Client: The target is a quercetin dioxygenase-like cupin family protein.

Target sequence: MNHPAPSLSDYLPARIAGTAGIPWIPMSAQKSWKPLRFFADDRGFVELLRMEPGAVMPLHRHTGEIHAFNLAGQRQLCTGEIIGPGDYVYEPNGNRDWWKVVGDEPMTALVIVMGTVEFVGPGDVVRARASASTQLEAYRSYCAEHGLAVLDLVD

Starting minibinder: GDKQYEELLEALKEFVEENKGNKKLASIVKELIEELIKVYNTLKGKPNETDMMVANFMSQIEYLQEDYPDYDWSKIFAVLDQ

Backbone model:
Amino acid sequence: MNHPAPSLSDYLPARIAGTAGIPWIPMSAQKSWKPLRFFADDRGFVELLRMEPGAVMPLHRHTGEIHAFNLAGQRQLCTGEIIGPGDYVYEPNGNRDWWKVVGDEPMTALVIVMGTVEFVGPGDVVRARASASTQLEAYRSYCAEHGLAVLDLVD
Amino acid sequence: GDKQYEELLEALKEFVEENKGNKKLASIVKELIEELIKVYNTLKGKPNETDMMVANFMSQIEYLQEDYPDYDWSKIFAVLDQ
């Protein structure tokens, strides 16, 4: 039996969430983010991250892998590398890091977070977590507070 | 740079001496001092990396301020104003 030629109905549309409809959500005076996707069962999330010149991402570790792609500005990793536009950074499961925005321009990156980001304080104590569930709640709360529509970004 | 490291180290040592009556807090800060010295010894002569180290340790001190808000942390945070 010959394979029939595909029709347009055989193609599923991509899930497209144009970033203009998603707010920049402040985390601090120097850091904001824009959610792109939340994976089920706290498996991870995808965001645009924006940080102002001189801002520090403090000591943190990851329970899963990180894929980051720098879109604008520059950041310096604690190991000394300068990450600029077009650079890809892979962080393996369990990596510990801190880094800083360098130069005079805001840093923007696409970040795919598998698992959870754990911000670690003295005595290796987890002080805060960023997970799909915490970030989804923050997104929904921000939208409710500002009268914005909540897009369906959940996997 | 090296100057901010030296100022931070001195401020932390002074904090421990001034607050030795809280043994738990003093012990935690002593451990941070030991780690600060250890990390600095791997980074000295590298001013950008040393500045990033100082900034990271300040975020660690902010966590202690959250846990011990009734203590005077101002001399430590003033190091960043240099």

Consultant: The structures and binding outcomes are all computational predictions, not measured in any experiment.

Client: The first variant swaps binder K to E at position 13 and D to P at position 51. K13 has no steady contact; D51 grazes target K100.

Consultant: It scores far above the start and becomes the working design. Neither position gains contacts, but binder I28 now meets target P122, and binder T42 and K46 reach target T79. Proline may steady the beginning of helix 3, though either swap could be responsible.

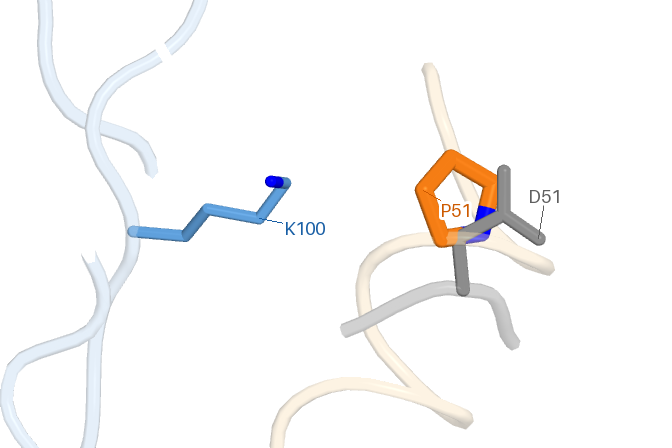
D to P at position 51 beside target K100, with the old side chain gray, the new orange and target residues blue. In every panel, a dashed line is a polar contact in that particular model; the description keeps to bonds found in a majority of the models.

Client: What about T to S at position 42 and M to Y at position 52? T42 touches target T79; M52 lies against target Q76, W98 and K100.

Consultant: Computed binding goes down sharply. S42 loosens its contact, while Y52 adds hydrogen bonds to the target backbone. These may not repay the cost of accommodating a larger ring.

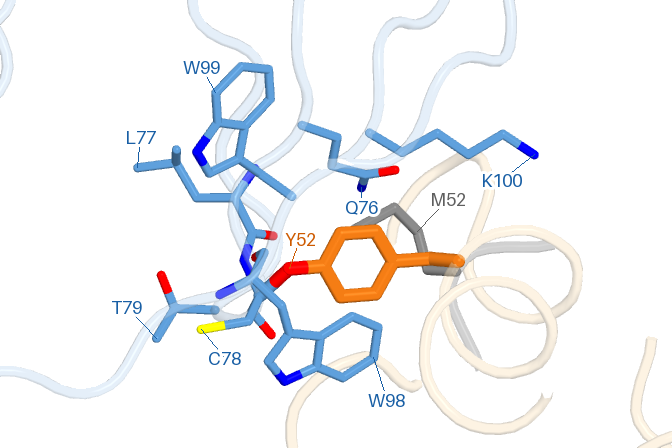
M to Y at position 52, with target Q76, W98 and K100.

Client: And T to D at position 50 with N to F at position 56? T50 lacks a steady partner; N56 hydrogen-bonds to target W98.

Consultant: The pair is expected to help and is carried forward. D50 stays free, F56 nestles against target L59 and W98, and binder E35 gains a salt bridge to target R96. An aromatic ring plausibly suits that hydrophobic patch.

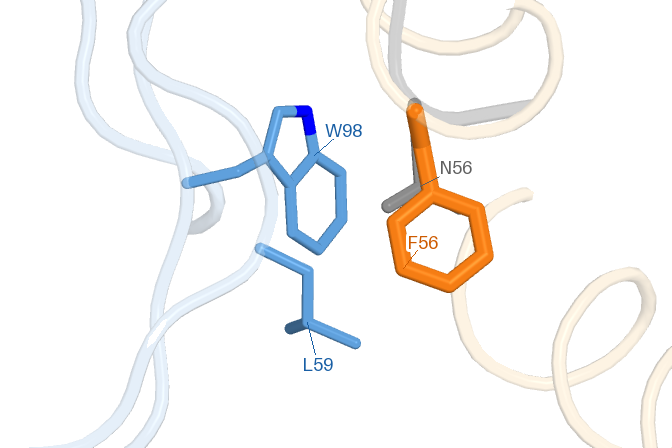
N to F at position 56, with target L59 and W98.

Client: Take M to S at position 52 and Y to D at position 63. M52 contacts target Q76, W98 and K100; Y63 covers target G121, P122 and R127.

Consultant: This scores far below the working design. D63 pairs with target R127 but leaves G121, and S52 touches only target W98. A salt bridge apparently cannot replace the lost packing.

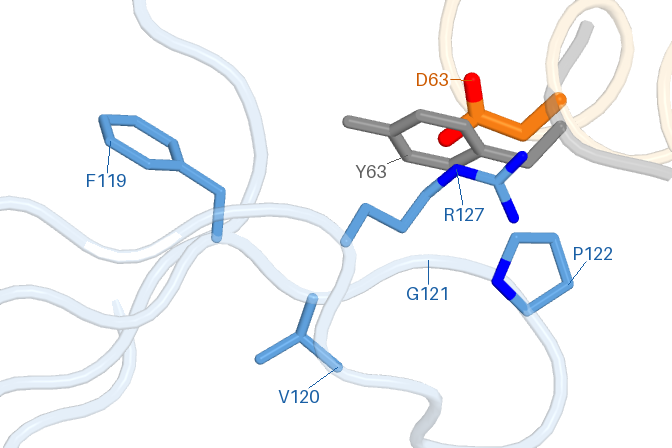
Y to D at position 63, with target G121, P122 and R127.

Client: Consider I to M at position 28, E to D at 35, F to T at 56 and D to Q at 67. The originals meet target P122, R96, L59 plus W98, and R127, respectively.

Consultant: Computed binding goes far down, and no reliable placement emerges. Disturbing two salt bridges and an aromatic contact together may be too much.

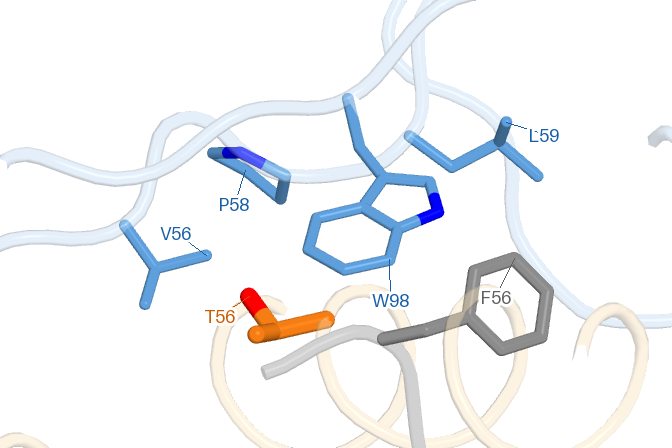
F to T at position 56, with target L59 and W98.

Client: How about L to H at position 32, E to L at 35, Y to N at 63 and L to V at 64? L32 has no steady contact, E35 pairs with target R96, and Y63 and L64 share target P122.

Consultant: These are expected to hurt badly. The binder's placement is uncertain, so contacts cannot explain why.

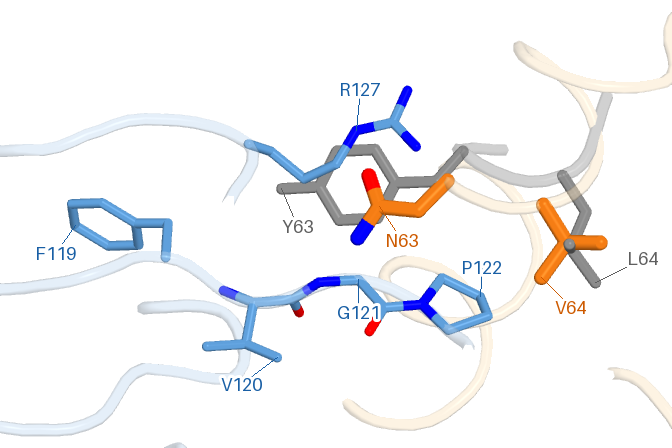
Y to N at position 63 and L to V at 64 near target P122, overlaid on the working design's pose.

Client: What of V to I at position 39 and Q to M at position 60? V39 touches target W98; Q60 rests on target G121 and P122 and hydrogen-bonds to V120's backbone.

Consultant: It scores about level, so neither is kept. I39 still meets target W98. M60 trades the hydrogen bond for packing against target L59, perhaps an even exchange.

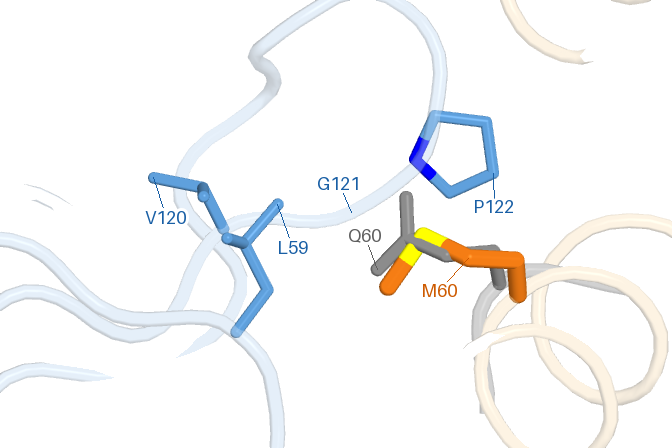
Q to M at position 60, with target L59 and V120.

Client: And P to R at position 47 with F to H at position 56? P47 contacts target Q76 and I82; F56 contacts target L59 and W98.

Consultant: Computed binding is essentially unchanged, and the working design stays. Both replacements keep those partners, suggesting that histidine's flat ring can stand in for phenylalanine's.

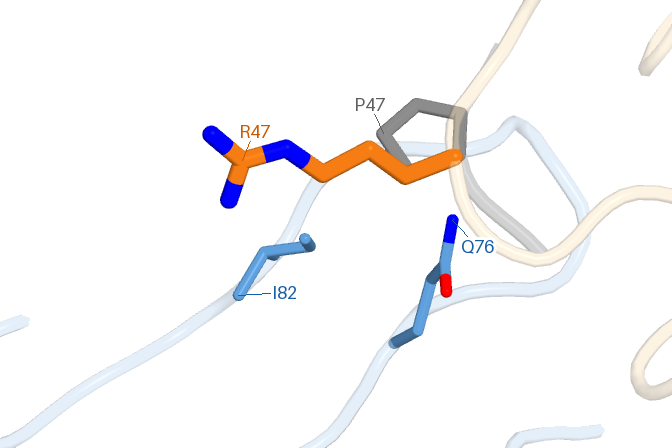
P to R at position 47, with target Q76 and I82.

Client: Suppose L to R at position 43 and F to I at position 56. L43 skims target C78, T79 and G80; F56 sits against target L59 and W98.

Consultant: That scores far below the working design. R43 bonds to target C78's backbone and I56 retains its partners, but contacts with target R96, T79 and I82 disappear. The added charge or the branched side chain may fit poorly.

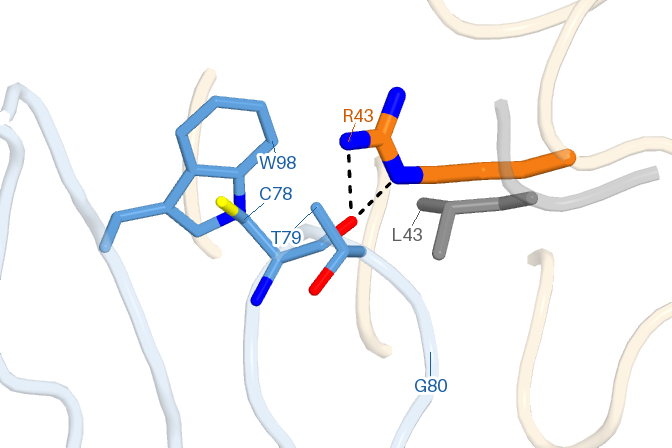
L to R at position 43, with target C78, T79 and G80.

Client: What about M to Y at position 52 with S to Y at position 59? M52 meets target Q76, W98 and K100; S59 brushes target P58.

Consultant: Computed binding goes down steeply. Y59 reaches target V56 and P58, and Y52 again bonds extensively to the target backbone. Two losses sharing Y52 cast suspicion on its bulk, without isolating it.

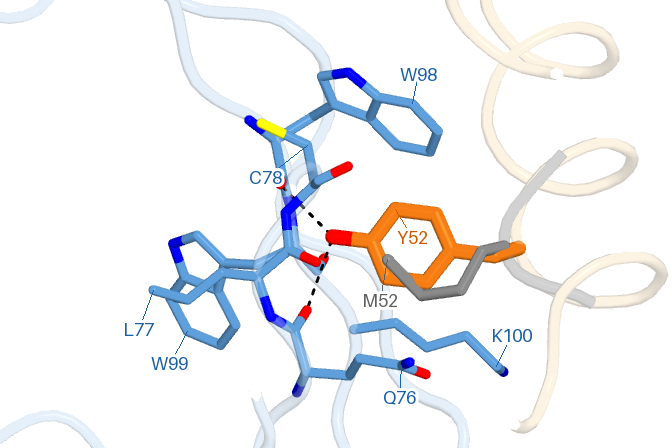
M to Y at position 52, with target L77, C78 and W98.

Client: And A to K at position 55 with Y to F at position 63? A55 touches target V56 and K100; Y63 covers target G121, P122 and R127.

Consultant: They are expected to hurt greatly, although both positions keep their partners. Repulsion between binder K55 and target K100 is plausible, but the missing hydroxyl could also matter.

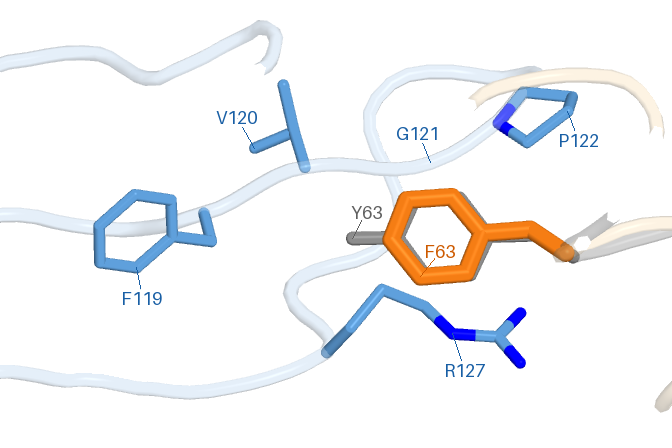
Y to F at position 63, with target P122 and R127.

Client: Take F to M at position 56 and Q to Y at position 60. F56 meets target L59 and W98; Q60 spans target V120 to P122.

Consultant: The variant scores far below the working design. M56 keeps its partners, while Y60 reaches target L59 and shifts its hydrogen bond to target G121. Losing one ring or squeezing in another may be costly.

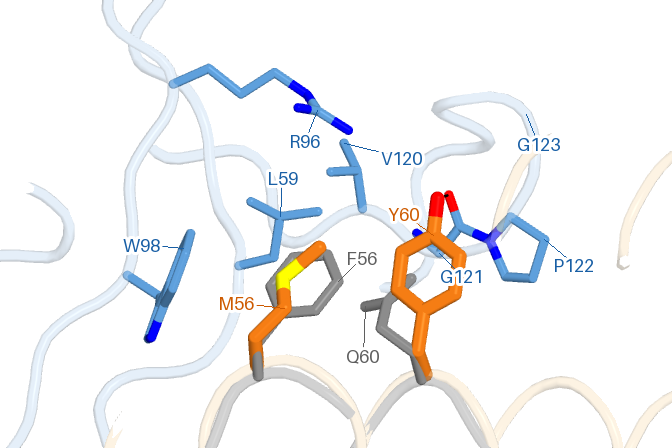
F to M at position 56 and Q to Y at 60, with target L59, W98 and G121.

Client: How about N to D at position 48 and Q to L at position 60? The originals hydrogen-bond to target Q76 and V120, respectively.

Consultant: Computed binding goes down heavily. Both bonds vanish, though L60 still touches target G121 and P122. Since methionine is tolerated at 60 without that bond, leucine's shape or the loss at 48 may matter more.

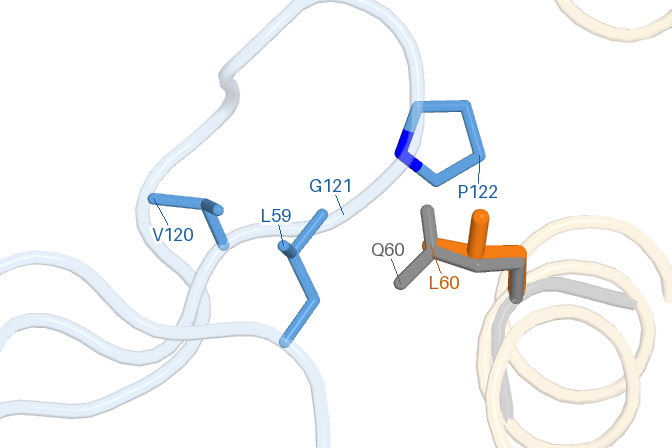
Q to L at position 60, with target V120, G121 and P122.

Client: Consider K to E at positions 3 and 24, Y to M at 63 and E to D at 66. Neither lysine has steady contacts; Y63 covers target G121, P122 and R127, and E66 pairs with that arginine.

Consultant: Little change is expected, and none is adopted. M63 preserves the packing while D66 loses the salt bridge, suggesting that bridge is dispensable.

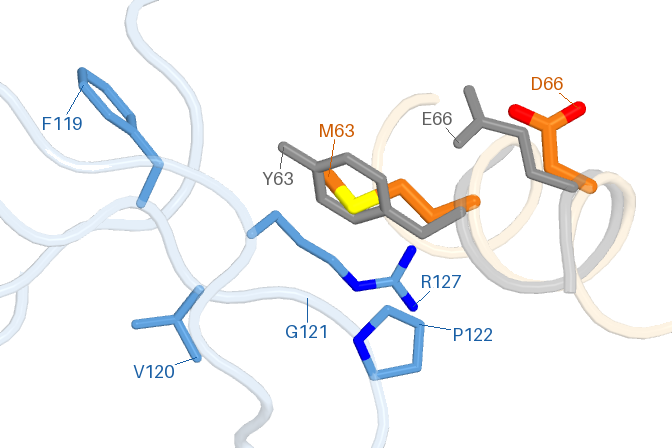
Y to M at position 63 and E to D at 66, with target P122 and R127.

Client: And E to Y at position 35 with A to Y at position 55? E35 pairs with target R96; A55 touches target V56 and K100.

Consultant: This scores far below the working design. Y35 exchanges the salt bridge for a hydrogen bond to target W98, and Y55 gains no partners. Lost charge pairing or crowding could explain it.

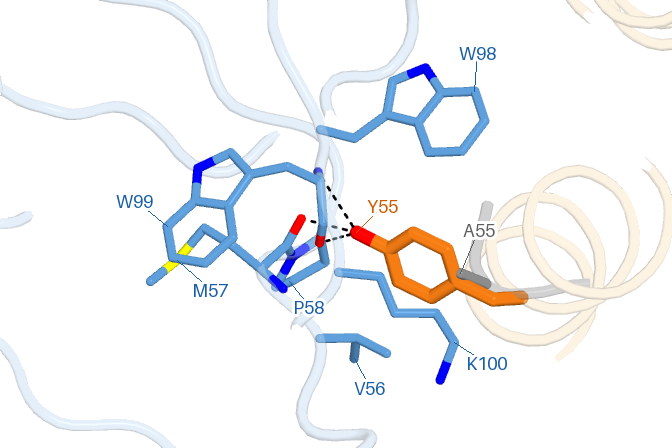
A to Y at position 55, with target V56 and K100.

Client: What of N to T at position 48 and Y to N at position 63? N48 bonds to target Q76; Y63 lies across target G121, P122 and R127.

Consultant: Together they are expected to hurt severely. T48 touches target Q76 without the hydrogen bond, and N63 no longer reaches target G121. Both losses may contribute.

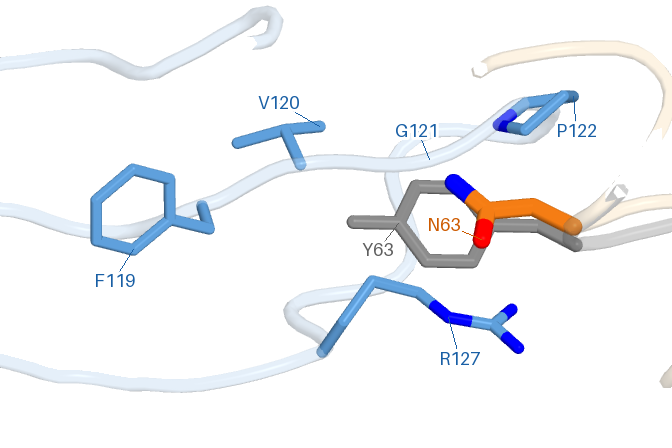
Y to N at position 63, with target G121, P122 and R127.

Client: Suppose P to F at position 47 and Q to F at position 60. P47 contacts target Q76 and I82; Q60 contacts target V120 to P122.

Consultant: Computed binding goes far down. Without a dependable pose, crowding by the rings is only a guess.

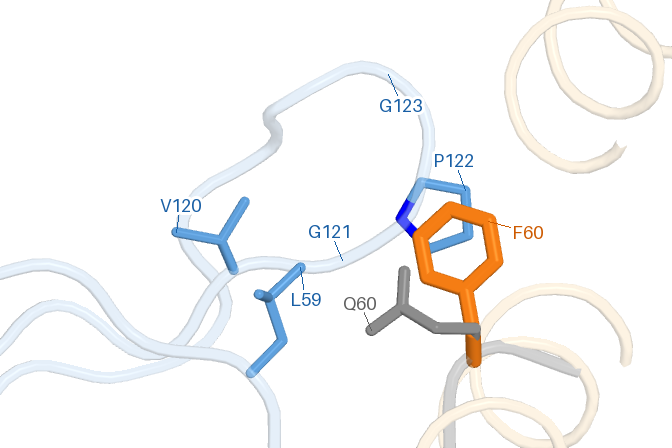
Q to F at position 60 near target V120 and P122, overlaid on the working design's pose.

Client: How about P to D at position 51, F to M at 57, M to R at 58 and S to V at 59? P51 now rests against target K100, S59 brushes target P58, and the others lack steady contacts.

Consultant: It scores above the working design and replaces it. D51, the starting residue, only grazes target K100, and M57 and R58 have no steady partners. V59 settles against target V56 and P58, while binder Q60 loses its hydrogen bond. Valine's hydrophobic fit is a plausible contributor, though no swap is isolated.

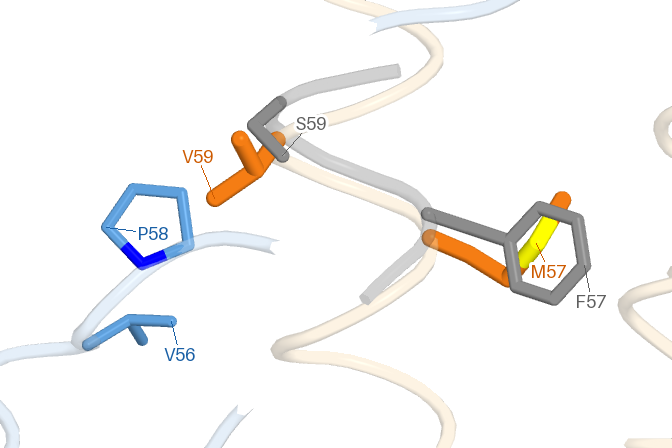
S to V at position 59 and F to M at 57, with target V56 and P58.

Client: Which design comes out best overall?

Consultant: That last variant, whose computed binding is far above the start. It carries E13, D50, F56, M57, R58 and V59.

Final sequence: GDKQYEELLEALEEFVEENKGNKKLASIVKELIEELIKVYNTLKGKPNEDDMMVAFMRVQIEYLQEDYPDYDWSKIFAVLDQ

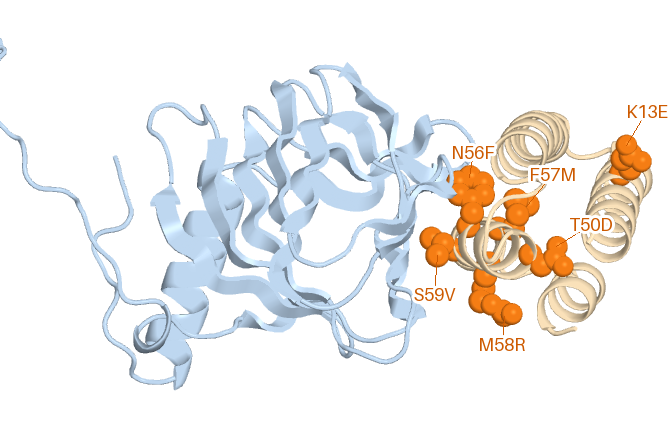
The final complex, with the target pale blue, the binder pale orange and side chains differing from the start as orange spheres.

Client: What does this target want from a binder?

Consultant: The predictions favor hydrophobic packing from helix 3: a flat ring at binder position 56 against target L59 and W98, valine at 59 against target V56 and P58, and flexible methionine at 52 by target Q76, W98 and K100. At 63, tyrosine or methionine covers target G121, P122 and R127, and at 60, unbranched glutamine or methionine fits beside target P122. Around these, they favor keeping binder N48's hydrogen bond to target Q76 and binder E35 and D67 opposite target R96 and R127.

Because the swaps come in groups, the warnings are inferences: avoid tyrosine or serine at binder position 52, bulky or positive residues at 55, aromatics at 60 and short polar residues at 63. Extra contacts alone do not ensure better predicted binding.